Client: The target is peptide deformylase from the Patescibacteria group: MKKIVQKEDKILREHTKEIPVGEITTPKIKKVLKEMSEALKSQSDGVAIAAPQIGYLLSTFVVSGKIFHKDFVRGEKEFKKIPEEEIQKNLIFINPKISKLSKEKEWLPEGCLSVRWLYGKNRRSKKATVTAYDENGKKFQRGASGLLAQIFQHETDHLRGVLFIDNAKDVKEELPK

The starting minibinder is: MLVVRFLEGIFGLFDEETESKYTAWKYDGEWIFKKINDDGSTDATDEEKEKAKKAIEEYLKKQ

Backbone model:
Amino acid sequence: MKKIVQKEDKILREHTKEIPVGEITTPKIKKVLKEMSEALKSQSDGVAIAAPQIGYLLSTFVVSGKIFHKDFVRGEKEFKKIPEEEIQKNLIFINPKISKLSKEKEWLPEGCLSVRWLYGKNRRSKKATVTAYDENGKKFQRGASGLLAQIFQHETDHLRGVLFIDNAKDVKEELPK
Amino acid sequence: MLVVRFLEGIFGLFDEETESKYTAWKYDGEWIFKKINDDGSTDATDEEKEKAKKAIEEYLKKQ
């Protein structure tokens, strides 16, 4: 299982490369996506992960299917246990581009698997639309609000070398107990 | 004037005049300076690096 790099690693400040569409379904890219999902699953508080966080400068991120569960709760240090059989498949976004952002914004609490154990608030658009390719090389567009819209903005920032702490306010350390 | 903050080994810098943002840290004994803008993380110019380095040195003297 790949190690999740931390904020001092310069790979997190590099721009990623797009995956050529014809390569999306190759064993090489399938392995990268599997490793991203495994790394994400290894972190009980994780909701999404971008490829640079495990050492790949590729334009892709993965969202945990658990965020779609009716009993999912964000913002607490302890995570509710959700039976694995009730968790939807992860969502995979390859070569994602934000194609629309709402004018309305809000301050939202954020953390990051690569910025342990710092938490702060970022100003994010309330709604966001991403255009991307899925793991089968099929192009799609997904509109979102709430947590998923926040995730879209957070994860696409990773793909251009931006960490949440670059723009966050009220950043403080909250060590796990 | 560059406003400096330090977050667990990484410096954040904000230029109040230009509203430009920078981040700086040491990696493998070398200083890395990046400008944070609409295009994401980009290289800082030599002038920006020198201004940031001086601001960091002044910040550290006060700690």

Consultant: Every structure and outcome here is a computed prediction, not a laboratory measurement.

Client: The binder's Ile36 rests against target Asp166. Is isoleucine 36 to lysine predicted to bind more tightly than the starting design, our reference?

Consultant: No, predicted binding is weaker, and the complex has no reliable pose. Lysine could in principle pair with aspartate, but isoleucine's nonpolar packing seems to matter more.

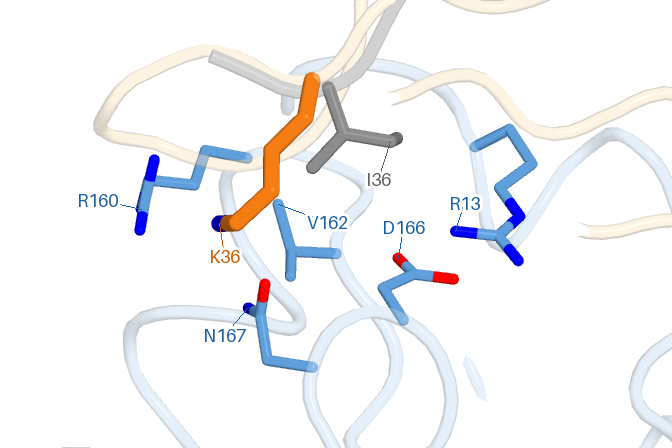
Isoleucine 36 to lysine, overlaid on the reference pose near target Arg13, Arg160 and Asp166, with the old side chain gray, the new one orange and target residues blue. Dashes in these pictures mark polar contacts in a single prediction; the description keeps to bonds found in a majority of the models.

Client: At that same contact with target Asp166, is isoleucine 36 to valine a predicted gain or loss?

Consultant: Seemingly a loss, again with an uncertain pose. Valine keeps the branching but is one carbon smaller, so the site may need isoleucine's reach as well as its character.

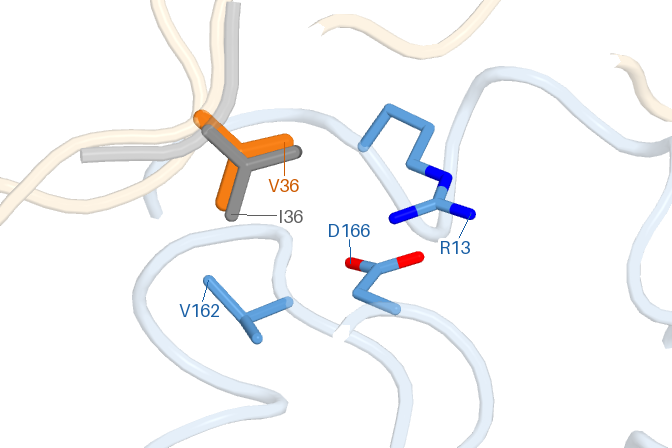
Isoleucine 36 to valine, near target Arg13, Val162 and Asp166.

Client: Binder Ile32 lies against target Lys10, and Asp38 hydrogen-bonds through its backbone to target Arg160. Would isoleucine 32 to tryptophan with aspartate 38 to glutamate leave predicted binding unaffected?

Consultant: No, it is expected to rise, and this becomes the reference. Both contacts persist, though binder Asn37 loses its backbone bond to Arg160. Tryptophan may give lysine's long chain a broader surface, but neither mutation can be credited alone.

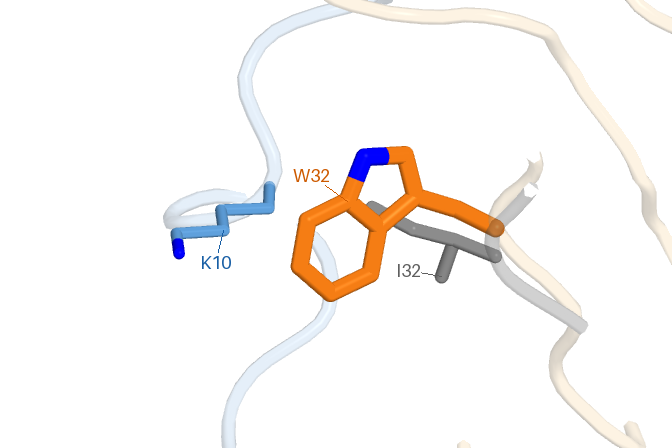
Isoleucine 32 to tryptophan, beside target Lys10.

Client: Binder Ser41 hydrogen-bonds with target Arg13, His15 and Arg160, always through backbone on at least one side, and sits against Arg13 and Gly161. Which way does predicted affinity move with serine 41 to glutamate?

Consultant: Sharply downward, with no dependable pose. Serine's small hydroxyl reaches the backbone of Arg13 at close quarters, where a longer, charged side chain probably cannot fit.

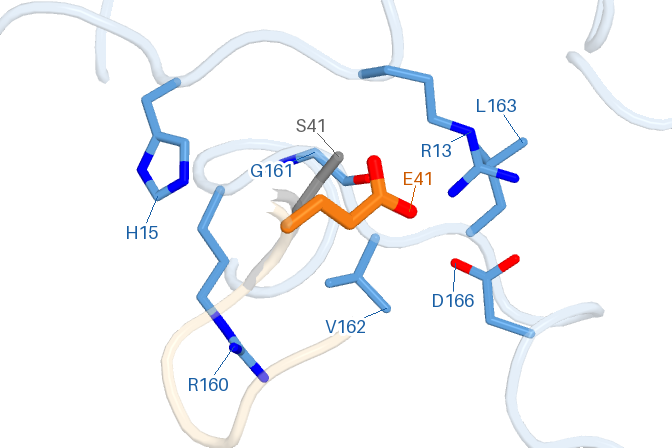
Serine 41 to glutamate, overlaid on the reference pose near target Arg13, His15, Arg160 and Gly161.

Client: The binder's Glu8 touches target Leu118 and lies near the like-charged Glu173, while its Thr23 grazes target Arg13 and Asp166. How would you describe glutamate 8 to proline with threonine 23 to glutamate?

Consultant: Most likely very negative for predicted binding, and the binder's placement becomes uncertain. Glu23 might be repelled by Asp166, or proline might strain the loop; this round cannot distinguish them.

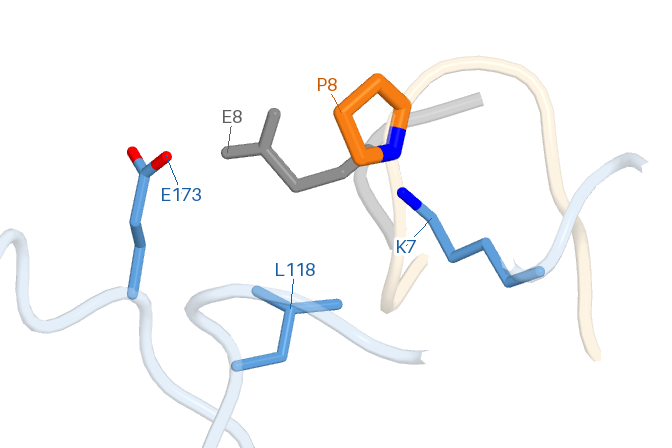
Glutamate 8 to proline, overlaid on the reference pose near target Lys7, Leu118 and Glu173.

Client: Binder Arg5 hydrogen-bonds to the backbone of target Ile165 and Ala168, and Ile10 leans on target Lys7. Does arginine 5 to glutamate with isoleucine 10 to leucine tighten predicted binding?

Consultant: No, it is modelled as weaker. Leu10 touches Lys7 and Ile165, and nearby packing rearranges, but Glu5 finds no lasting partner. Glutamate cannot donate hydrogen bonds to backbone carbonyls as arginine does, which may explain the drop.

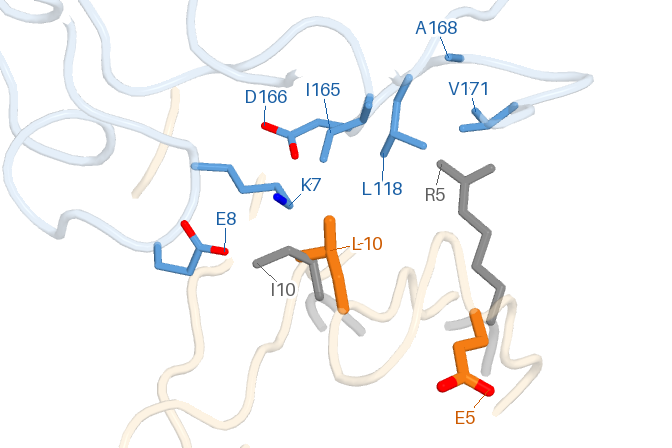
Arginine 5 to glutamate and isoleucine 10 to leucine, near target Lys7, Ile165 and Ala168.

Client: Binder Ile10 still meets target Lys7, and Ser41 the Arg13 region. Is isoleucine 10 to arginine with serine 41 to aspartate a gain or a loss?

Consultant: Seemingly a large loss in predicted binding, without a trustworthy pose. Arginine would bring positive charge beside Lys7, and aspartate lacks serine's hydrogen-bond donor. Either could be responsible.

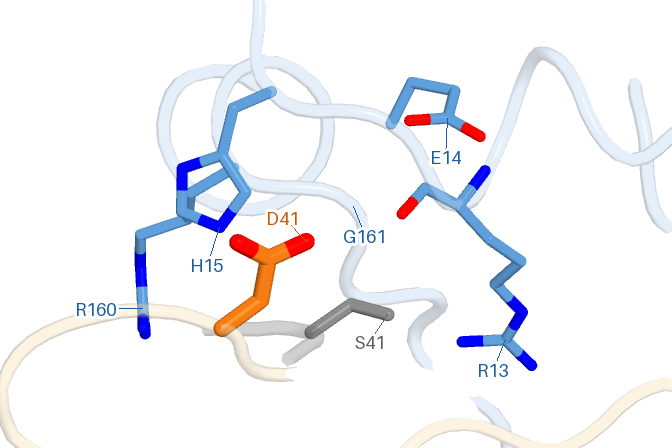
Serine 41 to aspartate, overlaid on the reference pose near target Arg13, His15 and Arg160.

Client: Binder Tyr27 lies against the target's Glu8 and Asp9. Is it true that tyrosine 27 to glutamine leaves predicted binding unaffected?

Consultant: No, it is computed to rise greatly, giving a new reference. Gln27 only brushes those residues and target Lys10. However, binder Trp25 now packs against Lys10, and Lys21 gains a bond to the backbone of target Asp166. Removing the bulky ring perhaps lets the strand settle closer.

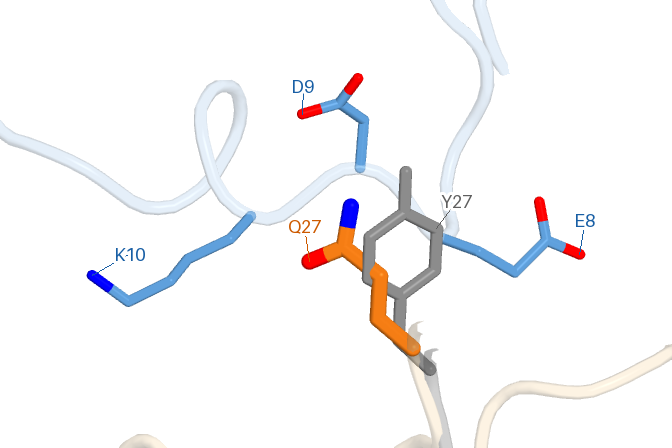
Tyrosine 27 to glutamine, beside target Glu8, Asp9 and Lys10.

Client: Binder Phe6 has no consistent target contact, and Glu38 bonds through its backbone to target Arg160. Where does predicted affinity go with phenylalanine 6 to lysine and glutamate 38 to aspartate?

Consultant: It stays about level, so the reference stands. Lys6 also lacks a partner, Asp38 keeps the bond, and binder Leu7 picks up target Ile165. A backbone bond plausibly works with either acidic side chain.

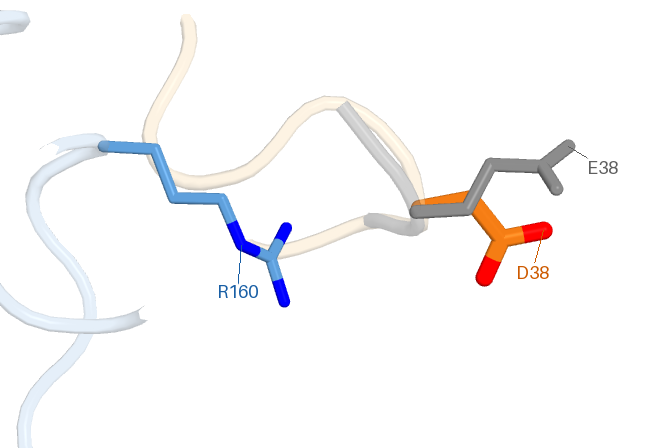
Glutamate 38 to aspartate, beside target Arg160.

Client: Binder Leu7 touches target Val171. Binder Glu8 bonds through its backbone to target Lys7, touches Leu118 and sits near Glu173. What is the impact of leucine 7 to phenylalanine with glutamate 8 to tyrosine?

Consultant: Most likely negative for predicted binding. Phe7 adds contact with Ile165 and Tyr8 with Glu173, but binder Arg5 loses its bond to Ile165. The rings may gain packing at the expense of that anchor.

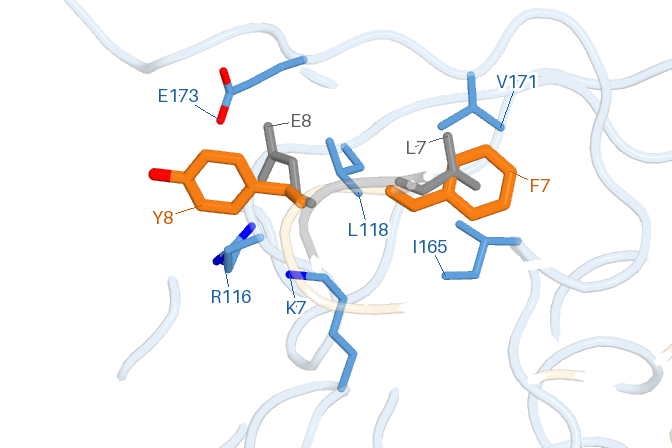
Leucine 7 to phenylalanine and glutamate 8 to tyrosine, near target Leu118, Ile165, Val171 and Glu173.

Client: Binder Arg5 holds the backbone of target Ile165 and Ala168, while Asn37 just skims target Arg160. Is arginine 5 to isoleucine with asparagine 37 to tryptophan expected to bind more tightly?

Consultant: No, it is predicted to be far weaker, with no settled pose. Isoleucine's side chain cannot make those hydrogen bonds, though tryptophan's bulk may also contribute.

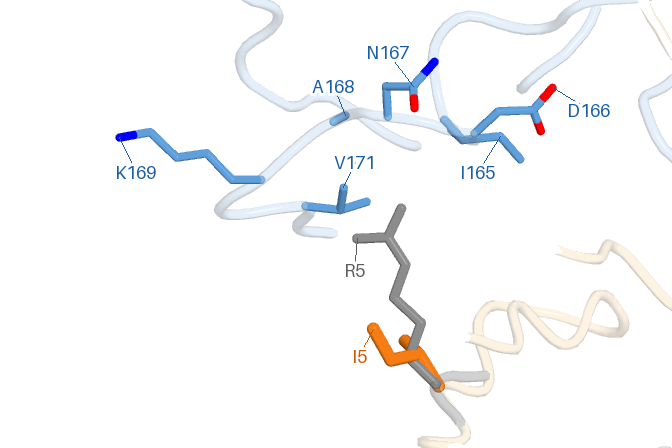
Arginine 5 to isoleucine, near target Ile165, Ala168 and Val171.

Client: Take Arg5 again, with the same bonds, and binder Lys26, which hardly reaches the target's Glu8. Is arginine 5 to tryptophan with lysine 26 to tyrosine a gain or a loss?

Consultant: Seemingly a large predicted loss. Trp5 packs against Ile165 without either bond, and Tyr26 makes no stable contact. Binder Glu8 trades its backbone bond to target Lys7 for a salt bridge, and binder Ile10 loses packing. New hydrogen bonds from binder Thr23 and Gln27 apparently cannot compensate.

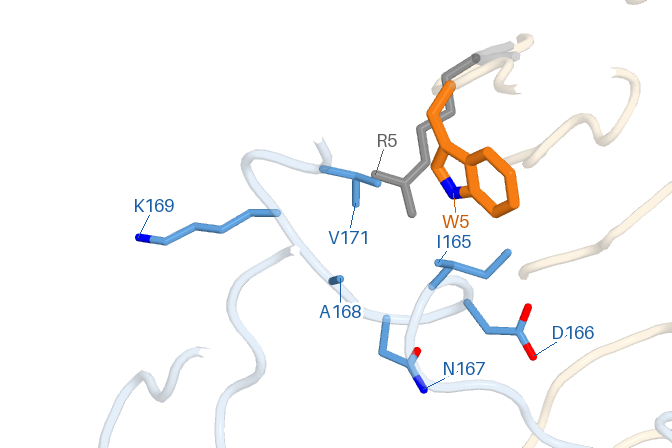
Arginine 5 to tryptophan, near target Ile165, Ala168 and Val171.

Client: Binder Glu8 meets target Lys7 and Leu118, and Ile10 now nestles against the target's Lys7, Glu8 and Ile165. Would glutamate 8 to aspartate with isoleucine 10 to phenylalanine leave predicted binding unaffected?

Consultant: No, it is expected to drop steeply, and the pose is unresolved. Aspartate keeps the negative charge near target Glu173 with less chain for packing, while phenylalanine may crowd its neighbours.

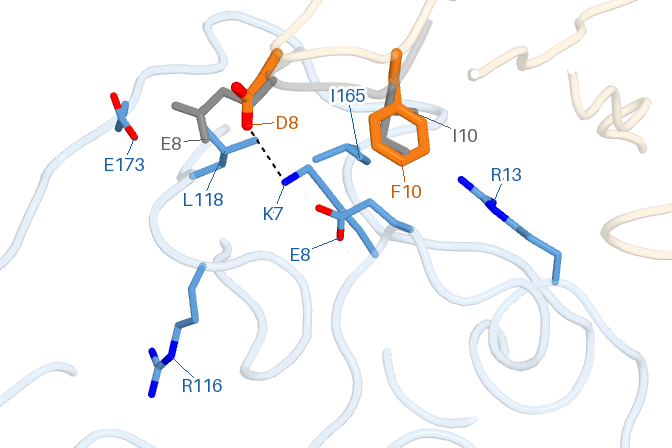
Glutamate 8 to aspartate and isoleucine 10 to phenylalanine, near target Lys7, Leu118, Ile165 and Glu173.

Client: With binder Ile10 in that niche and Ser41 against target Arg13 and Gly161, which way does predicted affinity move for isoleucine 10 to phenylalanine plus serine 41 to tryptophan?

Consultant: Far downward, with no convincing placement. Both put large rings where smaller side chains sat snugly, so crowding at either site is plausible.

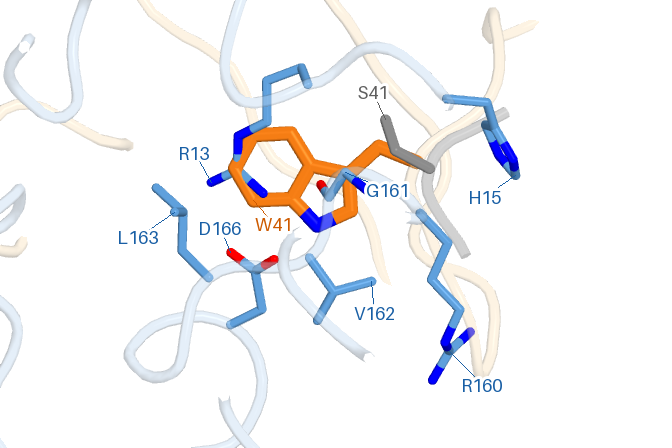
Serine 41 to tryptophan, overlaid on the reference pose near target Arg13, His15, Arg160 and Gly161.

Client: Binder Gln27 lightly meets the target's Glu8, Asp9 and Lys10, and Ser41 keeps its hydrogen bonds. How would you rate glutamine 27 to tyrosine with serine 41 to glutamine?

Consultant: Most likely strongly negative for predicted binding; the pose is unreliable. Tyrosine undoes an earlier gain, and glutamine, though able to donate hydrogen bonds, may be too long for serine's place.

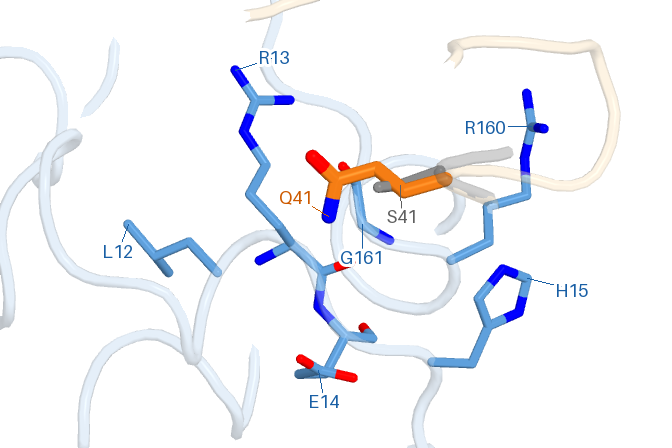
Serine 41 to glutamine, overlaid on the reference pose near target Arg13, His15 and Arg160.

Client: Binder Lys21 hydrogen-bonds to target Asn167 and the backbone of Asp166, and Ser41 to target Arg13, His15 and Arg160. Does lysine 21 to glutamate with serine 41 to proline tighten predicted binding?

Consultant: No, it comes out much weaker, and no clear pose emerges. Glutamate replaces a donor with negative charge near Asp166, and proline has neither a hydroxyl nor a backbone NH. Either could break the network.

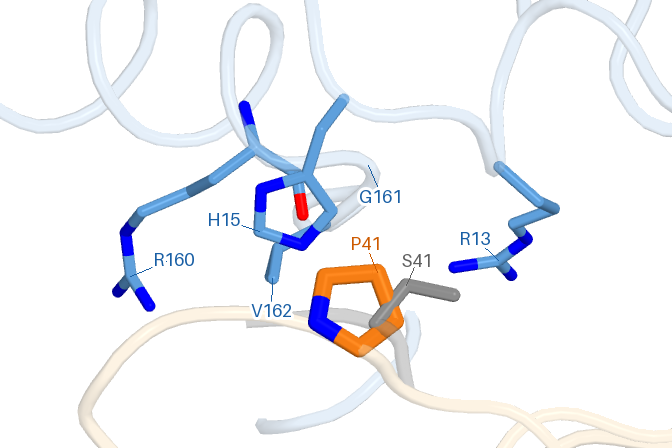
Serine 41 to proline, overlaid on the reference pose near target Arg13, His15 and Arg160.

Client: Binder Phe6 still has no regular partner, and Glu8 contacts target Lys7 and Leu118, close to Glu173. Is phenylalanine 6 to lysine with glutamate 8 to proline a gain or a loss?

Consultant: Seemingly a large predicted gain, and it becomes the reference. Pro8 keeps the backbone bond to Lys7 and the packing on Leu118, sheds the charge near Glu173, and may stiffen the loop. Lys6 stays unengaged; binder Leu7 gains target Ile165, while Ile10 leaves the target's Glu8.

Lys6 was earlier part of a neutral pair, so proline is the likelier cause, although it is not isolated. Its previous poor showing may reflect the accompanying Glu23 or the different reference.

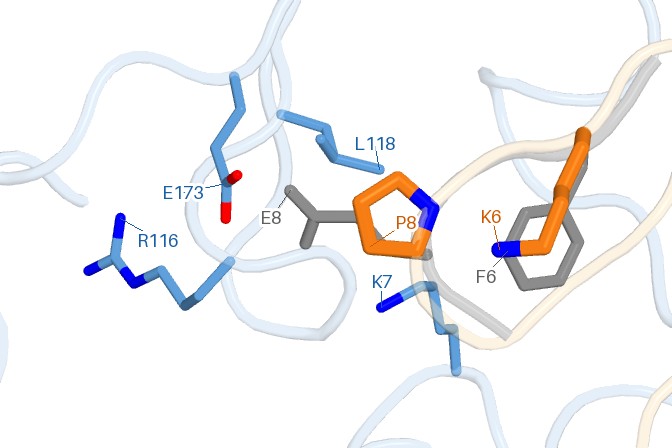
Phenylalanine 6 to lysine and glutamate 8 to proline, with target Lys7, Leu118 and Glu173.

Client: Binder Arg5 still bonds to the backbone of target Ile165 and Ala168. Would arginine 5 to glycine leave predicted binding unaffected?

Consultant: No, it is expected to drop. Gly5 holds no contact, binder Pro8 leaves target Leu118, and Ile10 leaves Ile165. This lone mutation suggests that arginine also steadies the neighbouring packing.

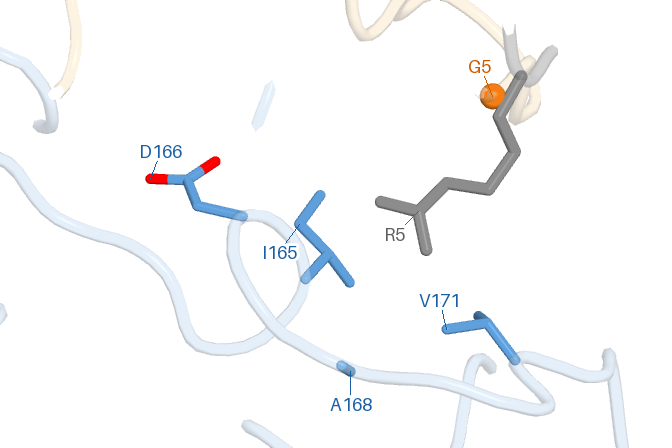
Arginine 5 to glycine, near target Ile165, Ala168 and Val171.

Client: Binder Leu7 rests on target Ile165 and Val171. Which way does predicted affinity move with leucine 7 to methionine?

Consultant: Essentially nowhere, so leucine stays. Methionine touches the same residues, suggesting that either medium-sized nonpolar chain suits this patch.

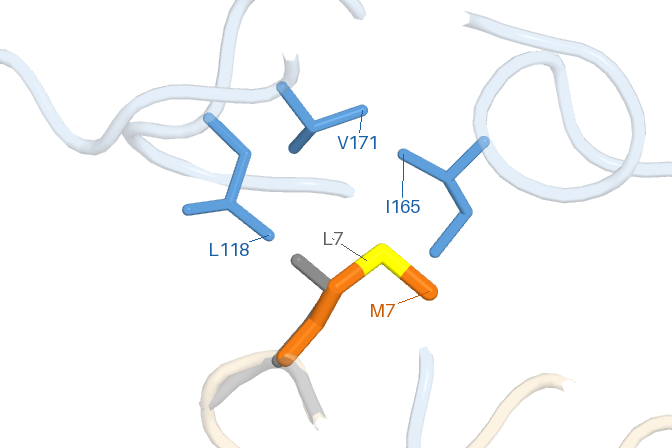
Leucine 7 to methionine, near target Leu118, Ile165 and Val171.

Client: Which design is best overall, and what does this target want?

Consultant: The last reference, carrying Lys6, Pro8, Gln27, Trp32 and Glu38, has a confidently modelled interface and is predicted to bind far better than the start: MLVVRKLPGIFGLFDEETESKYTAWKQDGEWWFKKINEDGSTDATDEEKEKAKKAIEEYLKKQ

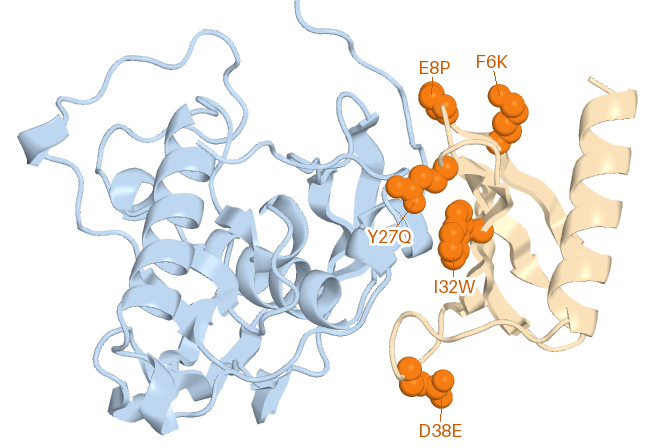
The final complex, with the target pale blue, the binder pale orange and side chains that differ from the start as orange spheres.

Consultant: The predictions favor hydrogen bonds to the target's backbone: binder Arg5 reaching Ile165 and Ala168, and the small Ser41 tucked against Arg13 and Gly161. Every variant replacing either fared worse, though most carried a second mutation. Binder Lys21, Trp25 and Gln27 also bond to target backbone in the final model, while Glu38 and Asp39 use their own backbones to hold target Arg160 and His15.

Around these, the predictions favor fitted nonpolar packing: leucine or methionine at binder position 7 on target Ile165 and Val171, proline at 8 on Leu118, and isoleucine at 10 on Lys7 and Ile165 and at 36 on Asp166. Trp25 and Trp32 both lie against target Lys10, though neither was tested alone.

They argue against bulk or charge at binder position 41, tyrosine at 27, and lysine or valine at 36. More tentatively, they disfavor aromatic rings at 7, 8 and 10, and acidic side chains facing target Asp166 or Glu173. Extra contacts seem of little use when they cost Arg5 its hydrogen bonds.